# Nanobody mutations at the helical surface of cytochrome c oxidase assembly factor 4

The target, mitochondrial cytochrome c oxidase assembly factor 4 homolog from a jawed vertebrate: MSTPSPHDRSQRPGADQEEDPVDQMISRTGCGELHYAVQDCMAEHQDWRRCQGQVQTFKDCMATFQKARKEQLMKQANAPPTQSA

The starting binder, a 122-residue nanobody: EVQLVESGGGVVQPGRSLRLSCAASGFYIAFLDMHWVRQAPGKGLEWIGNIDLFGTPTYNPSLKSLVTISRDDSTNTLYLQMNSLRAEDTAIYYCAVSRFSDGGDIDYLHSWGKGTLVTVSS

Predicted complex (target, then binder):
């Protein structure tokens, strides 16, 4: 009943093909470049304590995203339930 | 590559305490919100709580008096301490990660571990 498909397409290398789920999750926050900067520093020094500037900048970005997201959700939770778009 | 491996489950007697561990690799747990979730037999997923990237925990109000979430950034390990265990705490316990958490909404959770079984039985 099932047909083996002969449509072996050559896989095109894409940016997302090698990203893990955590990298994809972080990139959706807008802080992905700062995350890569931490990773680059860690690859060079292999000690996150030597990368504190990059770590702090990344955490500040994530905190800004999380605050904005919480404010958005609190506005939705406090909105009157009077209509739907 | 991201991995979360829970451990510390097993059979315990009612009234005892138990500490579960979640060892993370492939990312730093201090950079994301880390969560514990459980699923009892025949029930849905129940969010237990989280710890944010600054180390501040938030708990399901129904479980707050029974659980403590902590993490050790130097070993990249998340912990769940459970006290005064009862039969209804029998469940598979999972750790998971998110970039954001909102009131225990598990739809934000990603990269789940395989779980560790806790059985509370006399």

The site was almost entirely helical. The nanobody's CDR1 lay against target V22 and I26 and reached a hydrophobic patch around V38, M42, V55 and F58. CDR2 met target K59, M62 and A63, while CDR3 covered target M25, T29 and the stretch from F65 to L73. Numbering runs sequentially along each chain and follows no antibody scheme.

All structures and binding effects here were computed, and none was tested experimentally. Each design was made from the best one so far, the incumbent, and compared with it.

## CDR1 against target V22, I26 and Q66

Taken on its own, D33S appeared to disfavor binding in the prediction. Binder D33 had made a hydrogen bond to target Q66, and with serine the nanobody could not be placed reliably. A shorter, uncharged side chain may have supported this end of the loop less well, though the result did not show that the bond itself was essential.

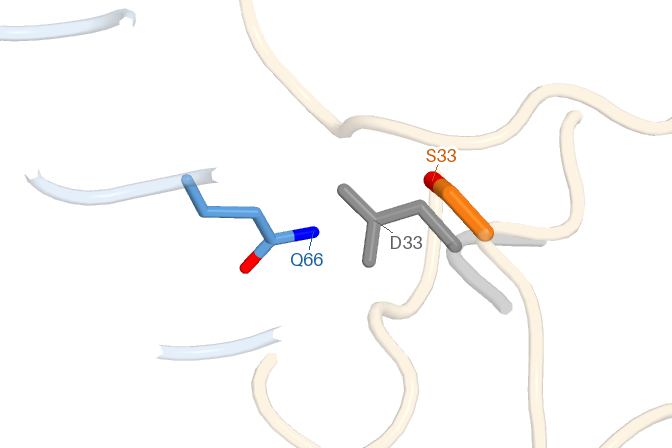
D33S beside target Q66, with the old side chain in gray, the new one in orange and the target residue in blue. Here and below, any dashes link polar atoms that lie close in one sampled model; the text follows the consensus of the predictions, so the two can differ.

L32V seemed to hurt modeled binding. Binder L32 had rested against target V22 and I26, whereas the valine variant had no dependable docking geometry. Valine is also hydrophobic, but it is shorter and branches closer to the backbone, so it probably lacked the reach.

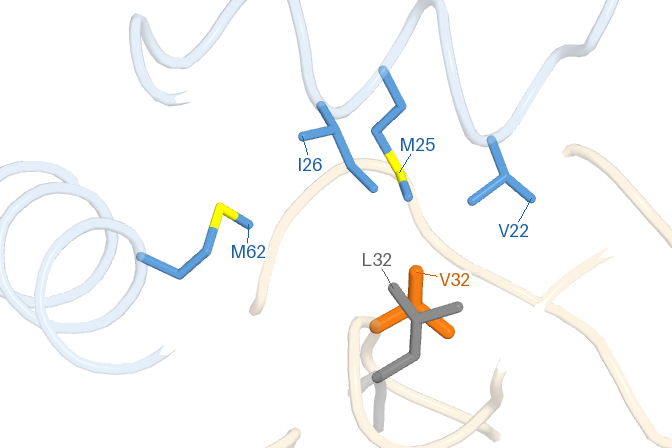
L32V with target V22, M25, I26 and M62.

The F27M variant was predicted to lose affinity. The ring of binder F27 had covered target V22, and methionine left the complex uncertain. A flexible chain may have been a poor substitute for a flat, rigid surface. The starting design remained the incumbent.

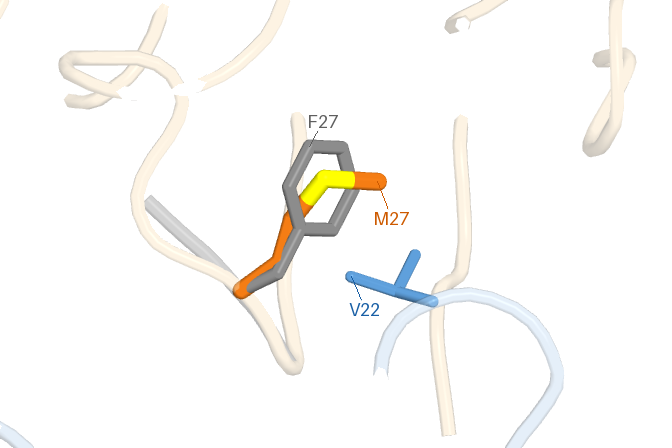
F27M near target V22, with the variant laid onto the earlier design's pose.

## CDR3 between target M25 and L73

By itself, R99Y appeared neutral for predicted binding. Like arginine, the binder's tyrosine lay against target M25, T29 and F65 and kept a backbone hydrogen bond to Q66. That suggested the positive charge was dispensable here. With no advantage, the mutation was not carried forward.

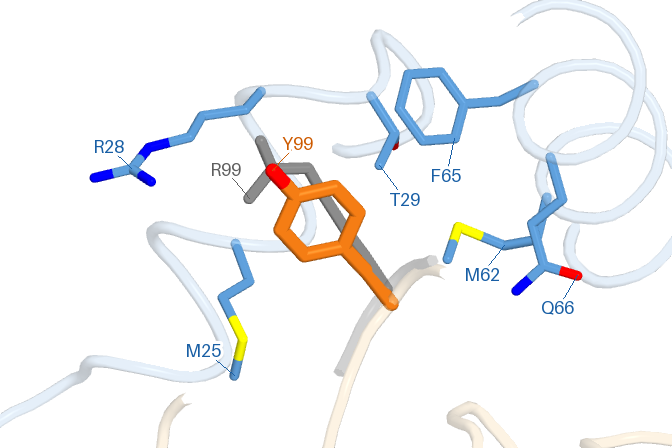
R99Y among target M25, R28, T29, M62, F65 and Q66.

For H110V, the computed verdict was weaker binding. Binder H110 had touched target M25, and no trustworthy arrangement emerged with valine. Methionine often packs well against rings, so the shape of histidine may have mattered more than added hydrophobicity.

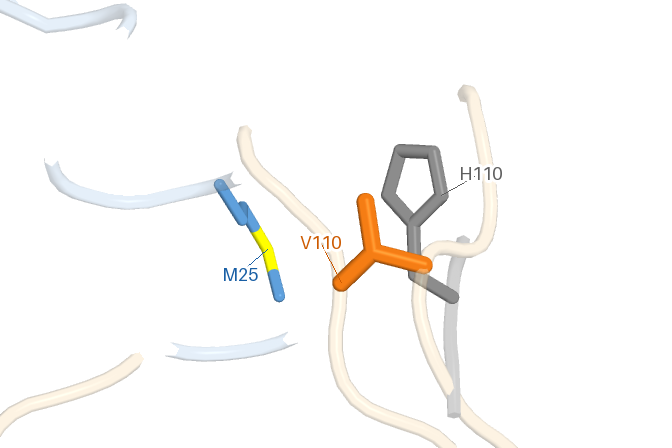
H110V near target M25, superimposed on the earlier design's pose.

The design combining F27W in CDR1 with R99K in CDR3 was expected to lose affinity. Its placement was too doubtful to tell what became of the contacts from binder F27 to target V22, or from binder R99 to target M25, T29, F65 and Q66. Tryptophan could have been too bulky, or lysine could have packed less well, but the pair did not separate these explanations.

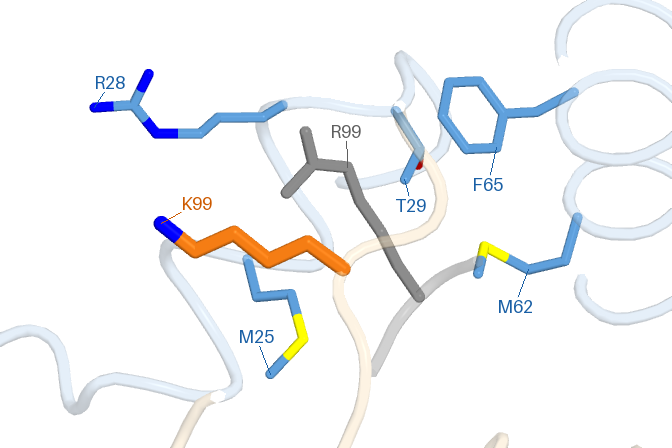
R99K overlaid on the earlier design's pose, with target M25, R28, T29, M62 and F65.

Taken together, R99V and D102F appeared to favor modeled binding. Binder V99 kept target M25, T29 and the backbone bond to Q66, while trading F65 for I26 and M62. Binder F102 retained target L73 and added K70, whose long carbon chain can support a ring. Both mutations replaced a charge with nonpolar surface, which plausibly suited these helices, although neither could be credited alone. This design became the incumbent.

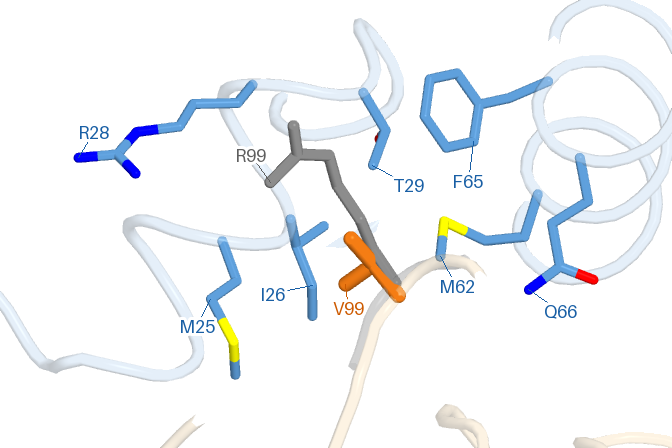
R99V surrounded by target M25, I26, T29, M62, F65 and Q66.

Y108D seemed not to matter for predicted binding. In the incumbent, binder Y108 only grazed target R69 and L73, and aspartate made no lasting contact. There was apparently little packing to lose and no salt bridge to gain, so tyrosine stayed.

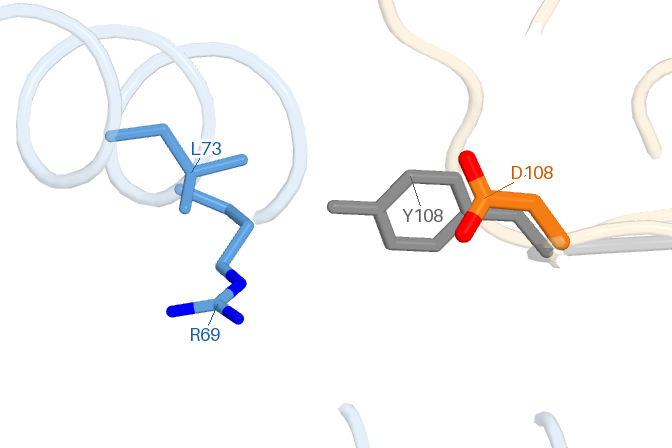
Y108D with target R69 and L73.

## The loops around target K59 to L73

The L53E variant was predicted to lose a great deal of affinity. Binder L53, in CDR2, had leaned on target K59 and M62, and glutamate gave no convincing complex. A nearby lysine can make an acid look attractive, but leucine was probably using the nonpolar part of that lysine together with the methionine. Burying a charge there would be costly.

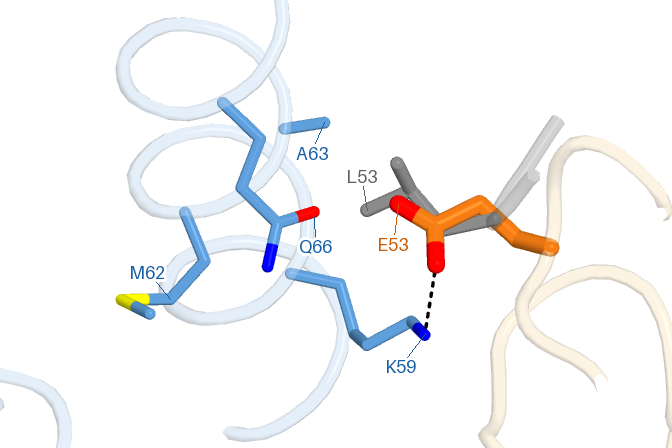
L53E with target K59, M62, A63 and Q66.

As a pair, F27Y and F100Q appeared to strongly disfavor computed binding. Binder F27 had sat on target V22, while binder F100 in CDR3 had spanned target Q66, R69, K70 and L73. The variant could not be docked with confidence. Losing the broad ring at 100 was a plausible cause, but the new hydroxyl at 27 could also have contributed.

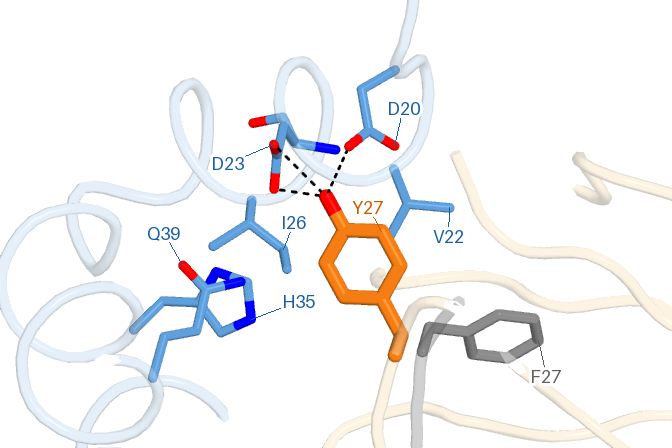
F27Y with target D20, V22, D23, I26, H35 and Q39.

L53H seemed to hurt predicted binding badly. No well-defined interface replaced the leucine's contacts with target K59 and M62. Histidine is usually uncharged, so this result and the glutamate one together suggested that binder position 53 needed leucine's nonpolar character or shape.

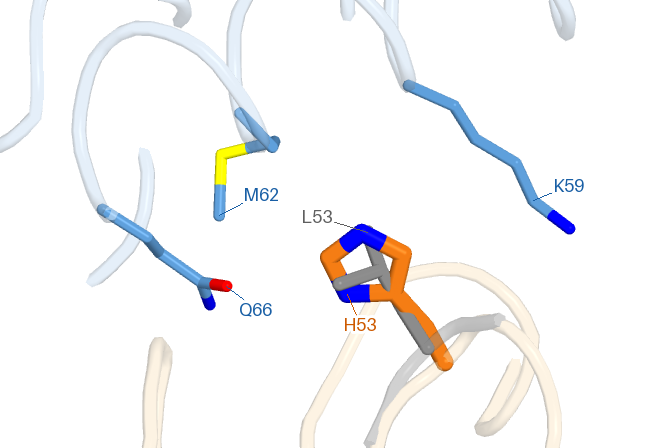
L53H placed on the earlier design's pose, beside target K59, M62 and Q66.

The V99F variant was expected to bind far more weakly. The binder's phenylalanine kept target M25, I26, M62 and the backbone bond to Q66, but exchanged T29 for V22. Elsewhere, binder H110 lost target M25 and binder Y108 gained target L73. The ring may have displaced neighboring packing. Size alone was an incomplete explanation, since tyrosine had matched arginine earlier, although that comparison was made before V99 and F102 were in place.

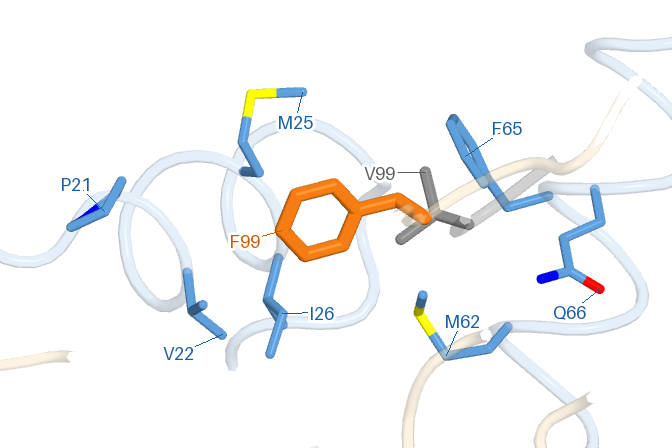
V99F among target P21, V22, M25, I26, M62, F65 and Q66.

On its own, F54L appeared to weaken modeled binding. Binder F54 in CDR2 had covered target A63, which leucine only brushed, and binder F102 also lost target K70. Alanine protrudes very little from a helix, so a large side chain may have been needed to reach it. The incumbent still carried only R99V and D102F.

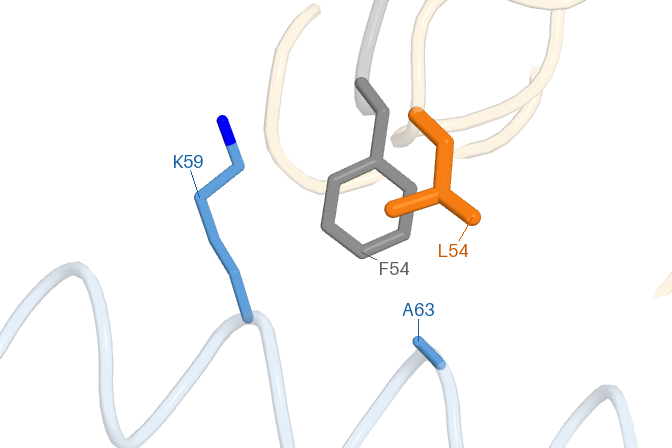
F54L beside target K59 and A63.

## CDR1 and the base of CDR3

The prediction for F31Y was a large loss of binding. Binder F31 had nestled against target V38, V55, F58 and K59, and the tyrosine variant found no reliable position. The only addition was a hydroxyl, which probably brought unwelcome length or polarity into a mostly hydrophobic patch.

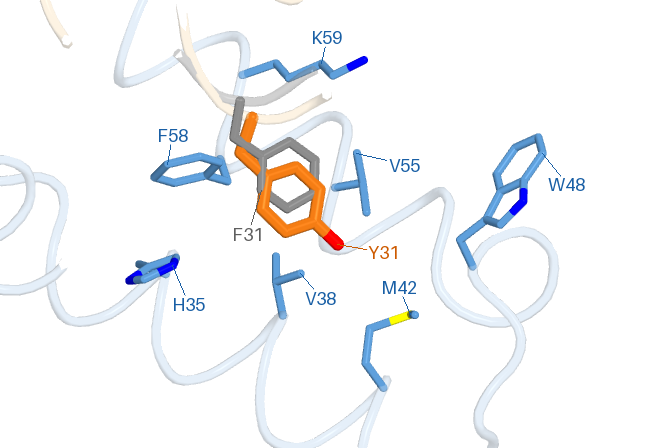
F31Y with target H35, V38, M42, W48, V55, F58 and K59.

The V97E variant was predicted to keep about the incumbent's affinity. At the base of CDR3, glutamate touched target M25 as valine had, although binder framework residue V2 lost contact with target P21. Glutamate's methylene groups may have supplied the packing while its charge stayed exposed. The mutation was not kept.

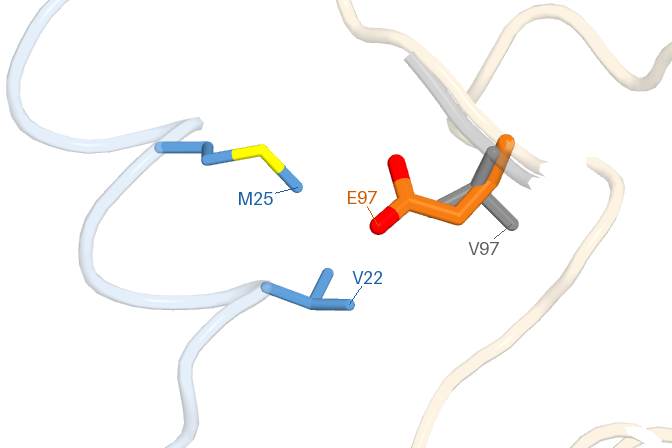
V97E beside target V22 and M25.

Taken alone, V97I appeared to favor computed binding. Isoleucine still met target M25, and binder F31 lost its contact with target K59, so the contacts did not explain the gain. The extra carbon may simply have filled the space more closely. V97I joined R99V and D102F in the incumbent.

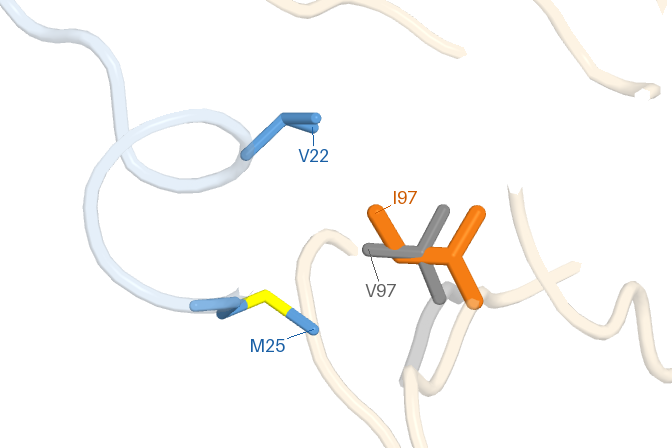
V97I beside target V22 and M25.

F31W seemed to hurt modeled binding severely. In this incumbent, binder F31 lay against target V38, W48, V55 and F58. Tryptophan kept V38 and F58 but swapped W48 and V55 for H35 and M42, while binder Y108 picked up target R69. The larger ring apparently could not sit where phenylalanine had, and its new contacts did not compensate.

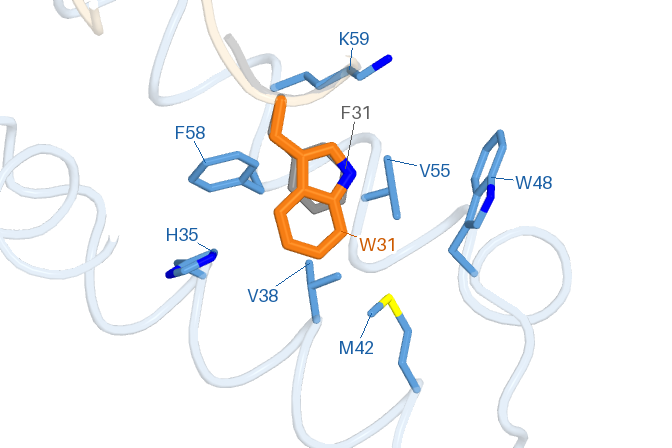
F31W among target H35, V38, M42, W48, V55 and F58.

The variant carrying L32G and D33G was expected to lose much of its affinity. It removed the binder side chains that had packed against target V22 and I26 and bonded to Q66, and its bound position was unresolved. Adjacent glycines could also have loosened CDR1, so the loss could not be assigned to any one contact.

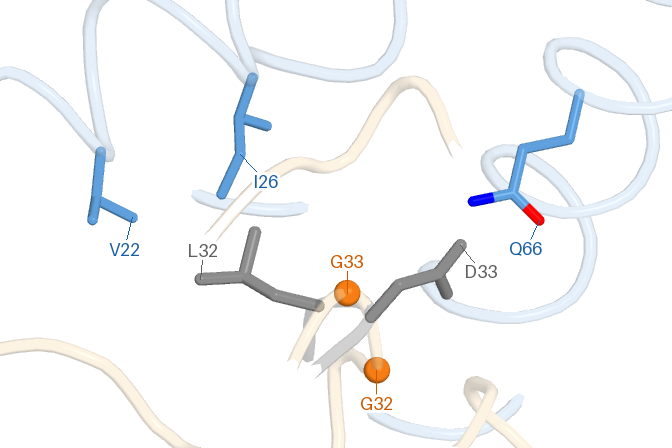
L32G and D33G laid onto the earlier design's pose, with target V22, I26 and Q66.

By itself, F31L appeared to favor predicted binding. Leucine kept the ring's contacts with target V38, W48, V55 and F58. Binder A30 now reached target W48, while binder D33 lost its hydrogen bond to target Q66. Read alongside tyrosine and tryptophan, this suggested that a smaller hydrophobe let CDR1 settle more comfortably into the patch. F31L was carried forward.

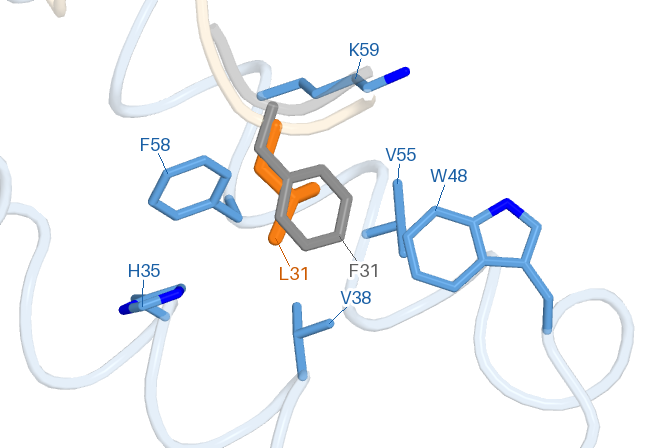
F31L among target H35, V38, W48, V55, F58 and K59.

## The whole interface

The best design overall: EVQLVESGGGVVQPGRSLRLSCAASGFYIALLDMHWVRQAPGKGLEWIGNIDLFGTPTYNPSLKSLVTISRDDSTNTLYLQMNSLRAEDTAIYYCAISVFSFGGDIDYLHSWGKGTLVTVSS

It carried F31L, V97I, R99V and D102F. Its interface was modeled with confidence, and it was predicted to bind far better than the starting nanobody.

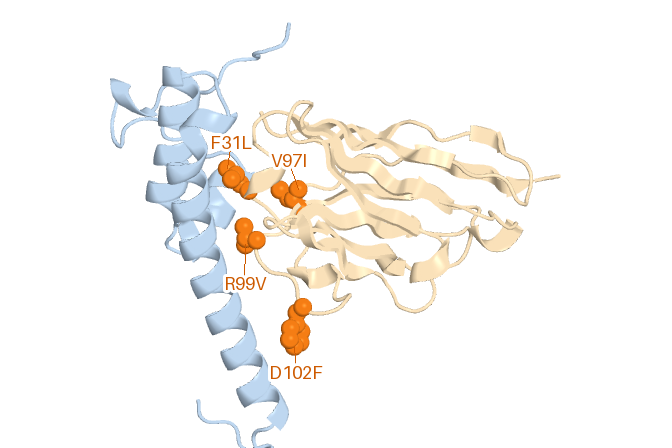
The final complex, with the target in pale blue, the binder in pale orange and the side chains from F31L, V97I, R99V and D102F as orange spheres.

The predictions favored well-fitted nonpolar side chains across the loops. In CDR1, that meant leucine at binder 31 for target V38, W48, V55 and F58, leucine at 32 for target V22 and I26, and phenylalanine at 27 over target V22. Aspartate was preferred to serine at binder 33, although its hydrogen bond was absent from the best design. In CDR2, they favored leucine at 53 against target K59 and M62, and phenylalanine at 54 over target A63.

In CDR3, the preferred arrangement surrounded target M25 with isoleucine at 97, compact valine at 99 and histidine at 110, and kept the backbone bond from 99 to target Q66. Phenylalanines at binder 100 and 102 covered the target helix from Q66 to M74, though both were examined only in paired mutations. Binder 108 seemed to contribute little, and both it and 97 tolerated an acid without benefit.

The predictions argued against polar residues at binder 53, enlarged rings at 31, phenylalanine in place of valine at 99, and trimming the side chains at 32, 33, 54 or 110. Hydrophobicity alone was not enough for this target: the favored side chains also seemed to have the size and shape for their particular patch.